The surface this nanobody covered on its target, a DUF3970 domain-containing protein from Bacillaceae, was made up of several strands, one flank of a helix and a few loop residues. It mixed aliphatic and aromatic side chains with charged and polar groups.

Target sequence: MKGESIMKVEIKKFELIEMYVEDKEYDVVNKEINKYRKQGFSATNPTTQYRHPGNEEDKTYWSKLTKKVEII

Starting nanobody: EVQLVESGGRLVRTGGSLRLSCAASGRTSGINTMGWFRQAPGKEREVVAAILISNGTKMHADFVKGRFTISRDNAKNTVYLQMNSLKPEDTAVYYCAAFAPGSSSLLESYWGQGTQVTVSS

Predicted complex (target, then binder):
């Protein structure tokens, strides 16, 4: 009687799909990212950016949304 | 500075098929991702599918489960959504979106006007 064992190695490649959410209000961005988290996206905490540098009235909050997708 | 124009939405019967198109124009060289979103009346907008412009990598939401396929014309900034086995639950306004880094590291998102898809029972 002989046993035979075969090890199989599968290499998987992934890419990241990136999307962005932006709004003048922190809470709006936070609610938006929670919707997409339910669809499997990871999201950065909302951070600030300025549409016109040096102008506080142009401050917005943004988040980067990413999802890992297997490449076949 | 990027304009997106969707087309192809119409009334179809349950089980039918439909293909949506989204043409991007303007300063499109910075777009890294395009995608399809939908919003039914009284519901929150949700992602349907997305595609990386650089290499064509695709993402589809779980709820479409092989029924919808995003694709891109390699020669132009046009993306498509092939929708098969349509159900009444697919009734929504479908939006095309594009995402790009802006100048000075600002992030940009661009949205089309939407195209209505209605699936009758």
């Amino acid at each position: 009687m002989k046993g035979e064992s075969i090890m199989k190695v599968e290499i998987k490649k992934f890419e990241l799909i990136e999307m962005y959410v932006e709004d003048k209000e922190y809470d709006v961005v936070n609610k938006e990212i929670n919707k997409y988290r339910k669809q499997g996206f990871s999201a950065t905490n909302p951070t600030t950016q300025y549409r016109h540098p040096g102008n506080e009235e142009d401050k917005t909050y943004w988040s980067k949304l990413t999802k890992k997708v297997e490449i076949i | 500075e990027v304009q997106l124009v969707e087309s192809g939405g119409r009334l179809v019967r349950t089980g039918g098929s439909l293909r949506l198109s989204c043409a991007a124009s303007g300063r499109t060289s910075g777009i890294n991702t395009m995608g399809w979103f939908r919003q039914a009346p009284g519901k929150e907008r949700e992602v349907v599918a997305a595609i990386l412009i650089s290499n064509g990598t695709k993402m589809h939401a779980d709820f479409v489960k092989g029924r919808f396929t995003i694709s891109r014309d390699n020669a132009k900034n046009t993306v498509y959504l092939q929708m098969n086995s349509l159900k009444p639950e697919d009734t929504a306004v479908y939006y095309c979106a594009a995402f790009a880094p802006g100048s000075s590291s600002l992030l940009e998102s661009y949205w089309g006007q939407g195209t209505q898809v209605t699936v009758s029972s």

All structures and binding outcomes here were computed, and none has been measured. Residues are numbered sequentially along each chain, not by an antibody scheme.

At the start, the binder's CDR1 hydrogen-bonded to target Y20 and the backbone of E18, while CDR2 lay over target E15, I17, F41, K67 and V69. CDR3 reached target M19, Y20, Q49, R51 and W62, and the framework leaned against the helix.

## Variant 1: N55->S and L107->I

In silico, N55->S with L107->I raised affinity for the target. In CDR2, serine kept the asparagine's hydrogen bond to target E15. In CDR3, isoleucine preserved the leucine's packing against target Y20 and W62 and its backbone hydrogen bonds to Q49 and R51, and also reached E22.

Elsewhere, binder T57 gained a hydrogen bond to target E15, binder M59 met target I17, and the backbone of binder R45 bonded to target K35. This suggested a closer overall fit, though neither replacement could be credited alone. The variant became the incumbent, the best design so far and the base for further replacements.

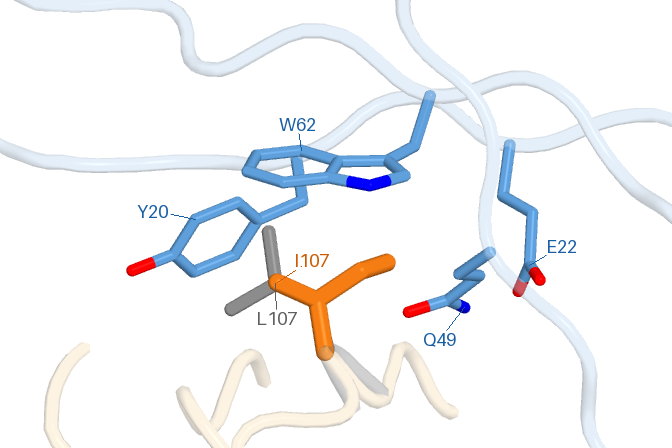
L107->I, with the old side chain in gray, the new one in orange, and target Y20, E22, Q49 and W62 in blue. Here and below, any dashes link polar atoms that lie close in one sampled model; only those that persist from model to model count as bonds in the text.

## Variant 2: I107->F

I107->F gave a worse predicted binder. The ring still lay against target Y20 and W62, but the contact with E22 and the backbone hydrogen bond to Q49 were gone. In this setting the larger side chain probably seated the loop less well, and I107 stayed.

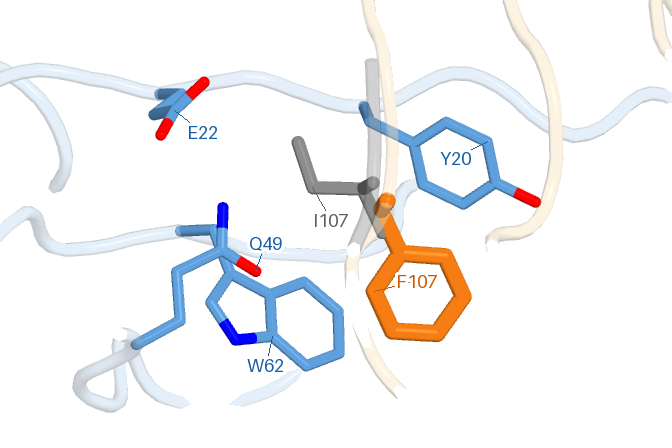
I107->F among target Y20, E22, Q49 and W62.

## Variant 3: K58->A

The computed effect of K58->A on affinity was beneficial. This CDR2 lysine had only grazed target V69, and alanine grazed I17 and V69. The contacts did not explain the gain, since binder M59 lost its packing against target V69 and binder E44 came close to the like-charged target E32. A58 was carried forward in the new incumbent.

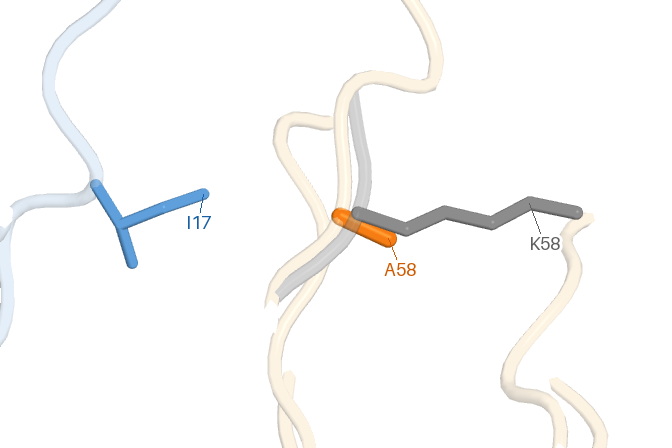
K58->A beside target I17.

## Variant 4: S105->G

Edited by S105->G, the binder was predicted to hold the target about as strongly as before. Serine and glycine alike merely brushed target Q49, so this CDR3 hydroxyl apparently contributed little. The incumbent kept S105.

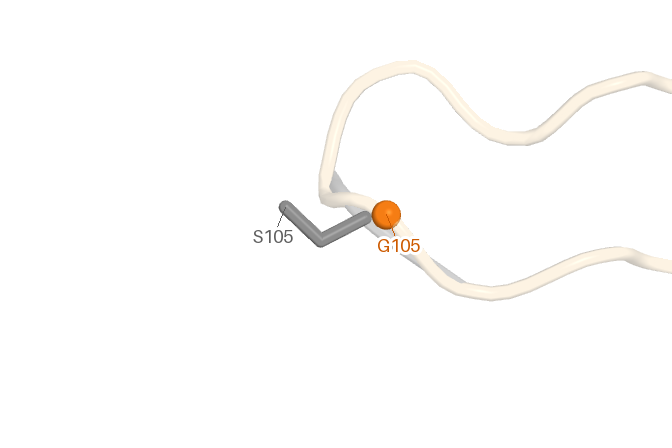
S105->G, with no target residue near enough to be drawn.

## Variant 5: P101->Y

When P101->Y was applied, modelled binding stayed essentially flat. The CDR3 proline made only glancing contact with target Y20, and tyrosine did no more despite its aromatic ring. The replacement was not kept.

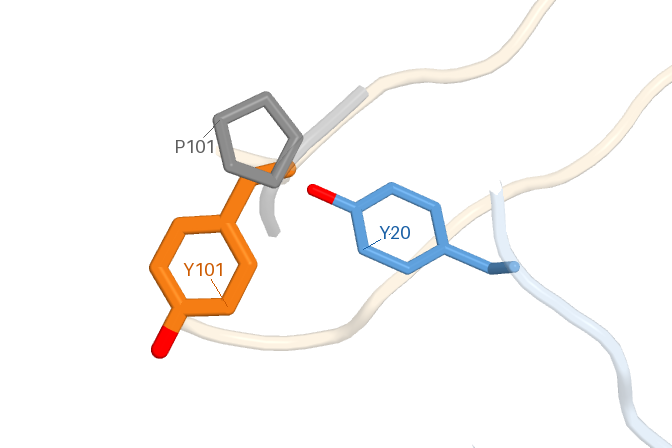
P101->Y beside target Y20.

## Variant 6: S55->F and M59->N

In silico, S55->F with M59->N lowered affinity sharply. No reliable pose emerged, so only the old contacts could be read: binder S55 had hydrogen-bonded to target E15, and binder M59 had rested against target I17, F41 and K67. Phenylalanine lacks the hydroxyl, and asparagine is short and polar for a largely greasy patch, so either CDR2 replacement could have been responsible. Both were dropped.

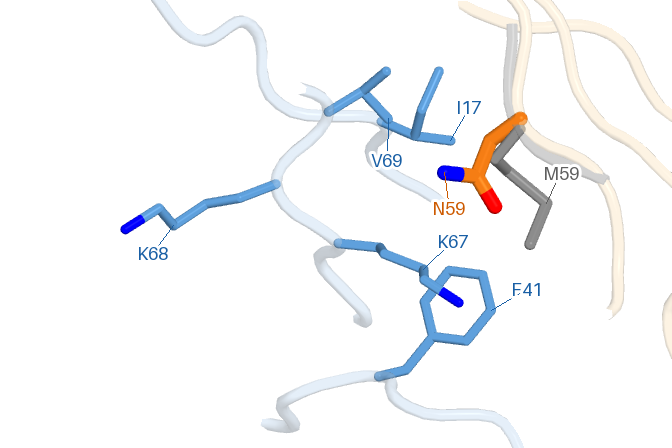
M59->N laid onto the incumbent's pose, with target I17, F41, K67, K68 and V69.

## Variant 7: T57->K and L106->S

T57->K with L106->S made a far worse predicted binder. In CDR2, threonine had hydrogen-bonded to target E15 and packed against E15 and V69. Lysine gave these up for contact with target I71, forming no salt bridge to the glutamate. In CDR3, serine hardly reached target Q49, where leucine had packed. A new contact between binder A50 and target I17 evidently did not compensate, and the incumbent stood.

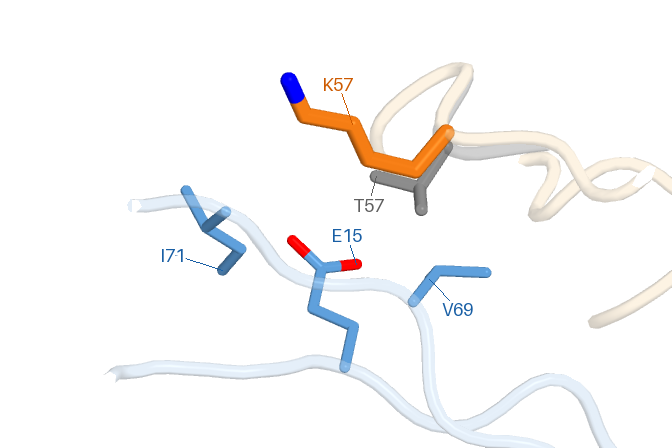
T57->K with target E15, V69 and I71.

## Variant 8: A50->I

The predicted effect of A50->I on affinity was detrimental. This CDR2 alanine lay just within reach of target I17 and M19, whereas isoleucine packed against both and against F41. However, binder L52 lost its contact with target L16, so the added bulk may have wedged the neighbouring loop away from the strand. A50 was retained.

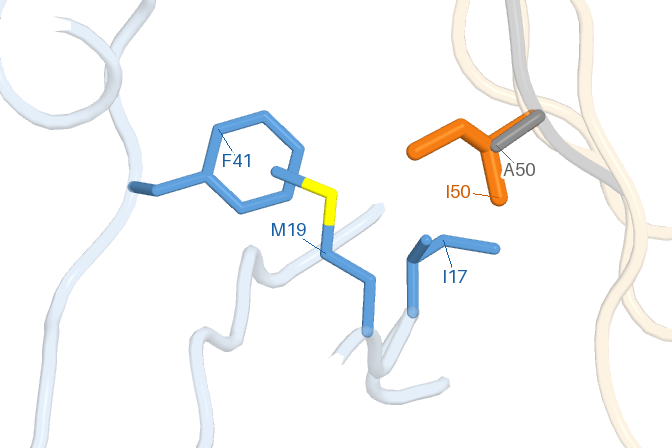
A50->I facing target I17, M19 and F41.

## Variant 9: T33->R and S109->K

With T33->R and S109->K, the binder was expected to bind far less strongly, and it could not be placed with confidence. T33 in CDR1 had hydrogen-bonded to the backbone of target E18, while S109 in CDR3 had only skimmed target E22. A long arginine would be hard to fit where threonine approached the main chain, making it the likelier cause, though it was not tested alone. Neither replacement was kept.

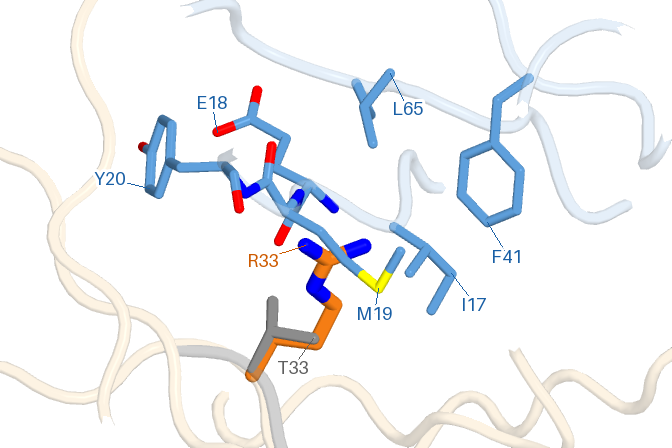
T33->R laid onto the incumbent's pose, with target I17, E18, M19, Y20, F41 and L65.

## Variant 10: L106->S and I107->F

When L106->S and I107->F were applied together, predicted binding stayed about level, and the incumbent remained. Serine traded packing against target Q49 for faint contact with Q49 and W62. Phenylalanine again lacked the backbone bond to target Q49, but this time kept E22 alongside Y20 and W62, and binder A50 settled against target I17.

A smaller neighbour may have made room for the ring, although the background had also acquired A58 since variant 2. The tolerance of S106 here pointed tentatively to K57 as the main liability in variant 7.

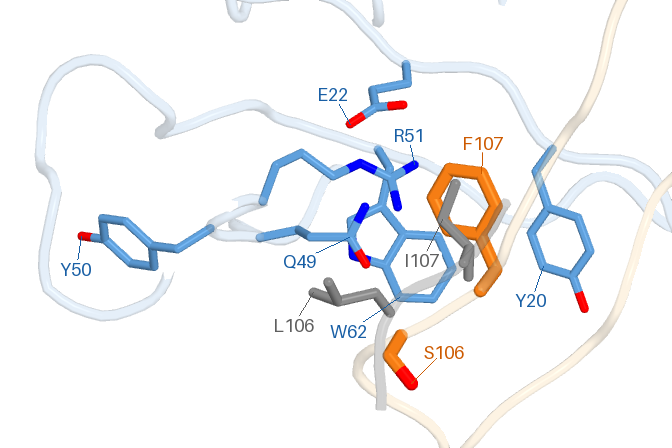
L106->S and I107->F with target Y20, E22, Q49, Y50, R51 and W62.

## Variant 11: T33->R and I51->K

In silico, T33->R with I51->K greatly lowered affinity, leaving no trustworthy pose. Binder I51 in CDR2 had scarcely met target I17, though a charge there might have disturbed the nanobody's own packing. A second large loss involving R33 strengthened the suspicion that threonine's bond to the target E18 backbone mattered. The incumbent was unchanged.

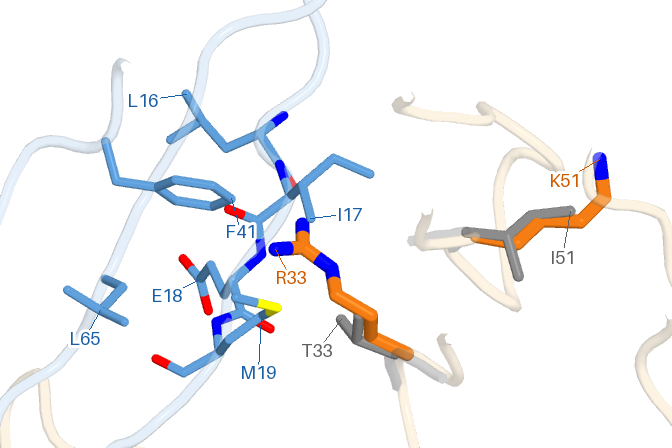
T33->R and I51->K laid onto the incumbent's pose, with target L16, I17, E18, M19, F41 and L65.

## Variant 12: T57->Y and E108->D

T57->Y with E108->D yielded a worse binder in the model and was set aside. In CDR3, aspartate preserved the glutamate's salt bridge to target R51. Tyrosine lay against target E15 and I71 but lost V69, and neither it nor binder S55 hydrogen-bonded to target E15. The damage therefore seemed to lie in CDR2, although the shorter acid could not be cleared.

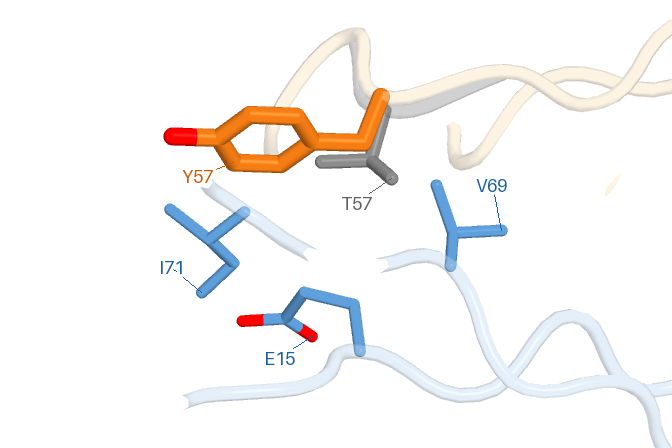
T57->Y with target E15, V69 and I71.

## Variant 13: L52->Y

The computed effect of L52->Y was severely detrimental. This CDR2 leucine had spanned target E15, L16 and I17, while tyrosine held only E15. A long, flat ring presumably could not nestle along the strand as the branched aliphatic side chain had. L52 stayed.

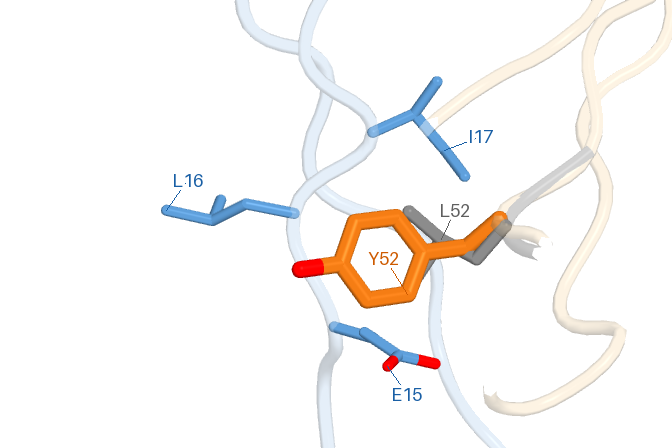
L52->Y alongside target E15, L16 and I17.

## Variant 14: F99->I and S105->T

Edited in CDR3 by F99->I and S105->T, the binder was predicted to bind much less strongly. Isoleucine kept target Y20 but lost M19, and threonine gave up the serine's marginal contact with target Q49.

The disturbance spread: binder T33 lost its bond to target E18, and binder L52 and I107 lost target L16 and E22 respectively, although binder A50 gained target I17. Since position 105 had tolerated glycine, the missing ring was the more plausible cause. The incumbent stood.

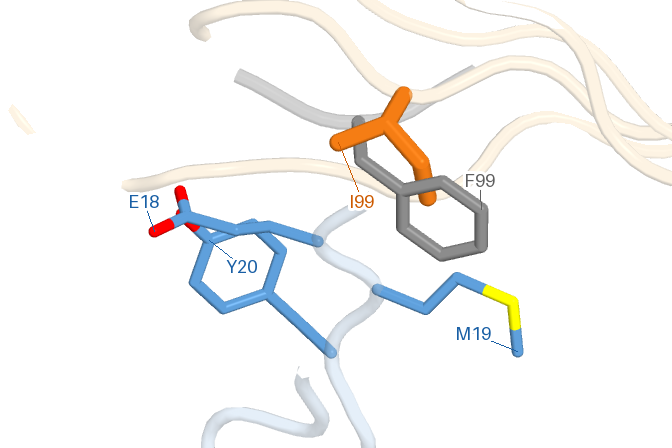
F99->I with target E18, M19 and Y20.

## Variant 15: P101->L and G102->S

When P101->L and G102->S were applied, predicted binding went up. Leucine, like proline, only brushed target Y20, and neither residue at binder position 102 made a persistent contact, so the contacts offered no explanation. Replacing a proline and a glycine may have altered the shapes CDR3 preferred. Both replacements entered the incumbent.

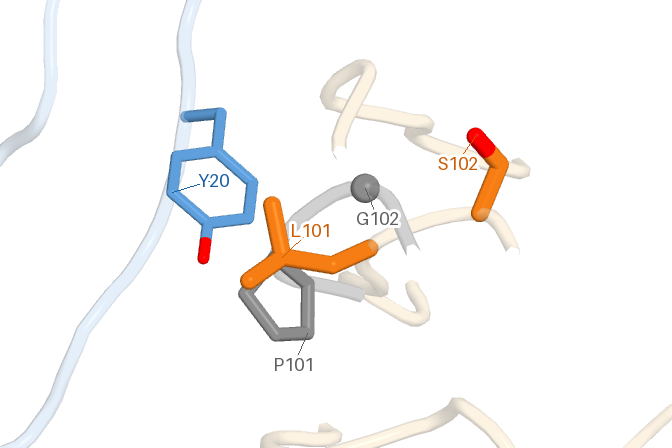
P101->L and G102->S near target Y20.

## Variant 16: A50->W and I107->Q

In silico, A50->W with I107->Q cut affinity steeply and gave no dependable pose. Tryptophan added bulk near target I17 and M19, where even isoleucine had been unfavorable. Glutamine brought a polar amide to the position that had packed against target Y20 and W62. Either could have done the harm, and neither was kept.

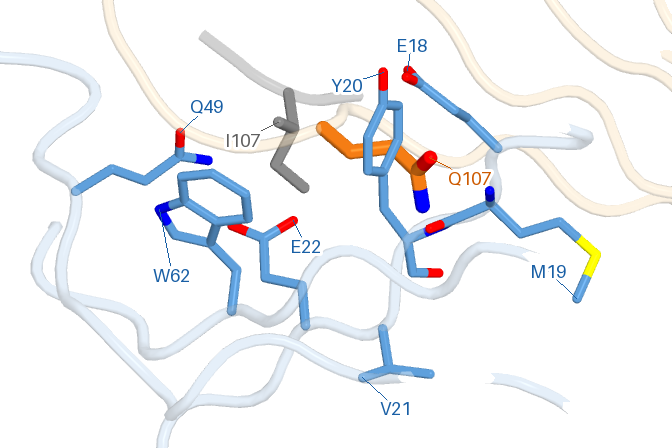
I107->Q laid onto the incumbent's pose, with target residues including Y20, E22, Q49 and W62.

## The final design and what the target favored

The best design overall was variant 15, carrying N55->S, K58->A, P101->L, G102->S and L107->I. It was predicted to bind far better than the start, with a confidently modelled interface.

Final nanobody: EVQLVESGGRLVRTGGSLRLSCAASGRTSGINTMGWFRQAPGKEREVVAAILISSGTAMHADFVKGRFTISRDNAKNTVYLQMNSLKPEDTAVYYCAAFALSSSSLIESYWGQGTQVTVSS

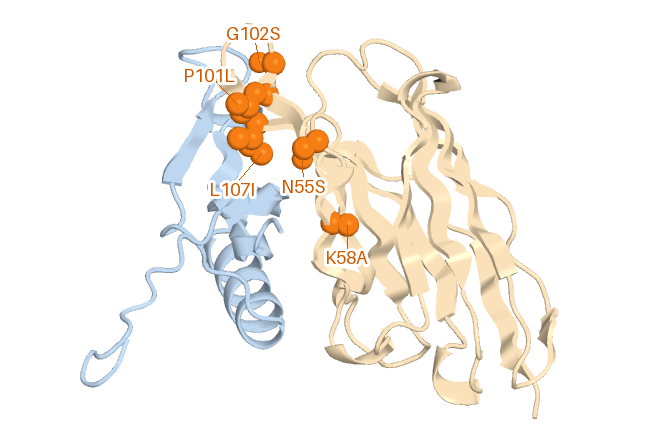
The whole final complex, with the target in pale blue, the binder in pale orange, and side chains that differ from the start as orange spheres.

The predictions favored a binder that followed the target strand from E15 to Y20 closely. That meant small hydroxyl residues at binder positions 55 and 57 for target E15, leucine at 52 along target E15 to I17, threonine at 33 for the target E18 backbone, and phenylalanine at 99 over target M19 and Y20. Binder M59 suited the patch at target I17 and F41, and binder I107 suited target Y20, E22 and W62. Either acid at binder position 108 paired with target R51. Framework F37 and V47 covered the helix but were never varied.

The predictions argued against extra bulk at binder position 50, tyrosine at 52 and phenylalanine alone at 107. Less certainly, because the evidence came from paired replacements, they disfavored large side chains at 33, 55 and 57, polar amides at 59 and 107, and loss of the ring at 99. At the margins of the interface, they favored binder A58 and the L101 and S102 pair, for reasons the direct contacts did not reveal.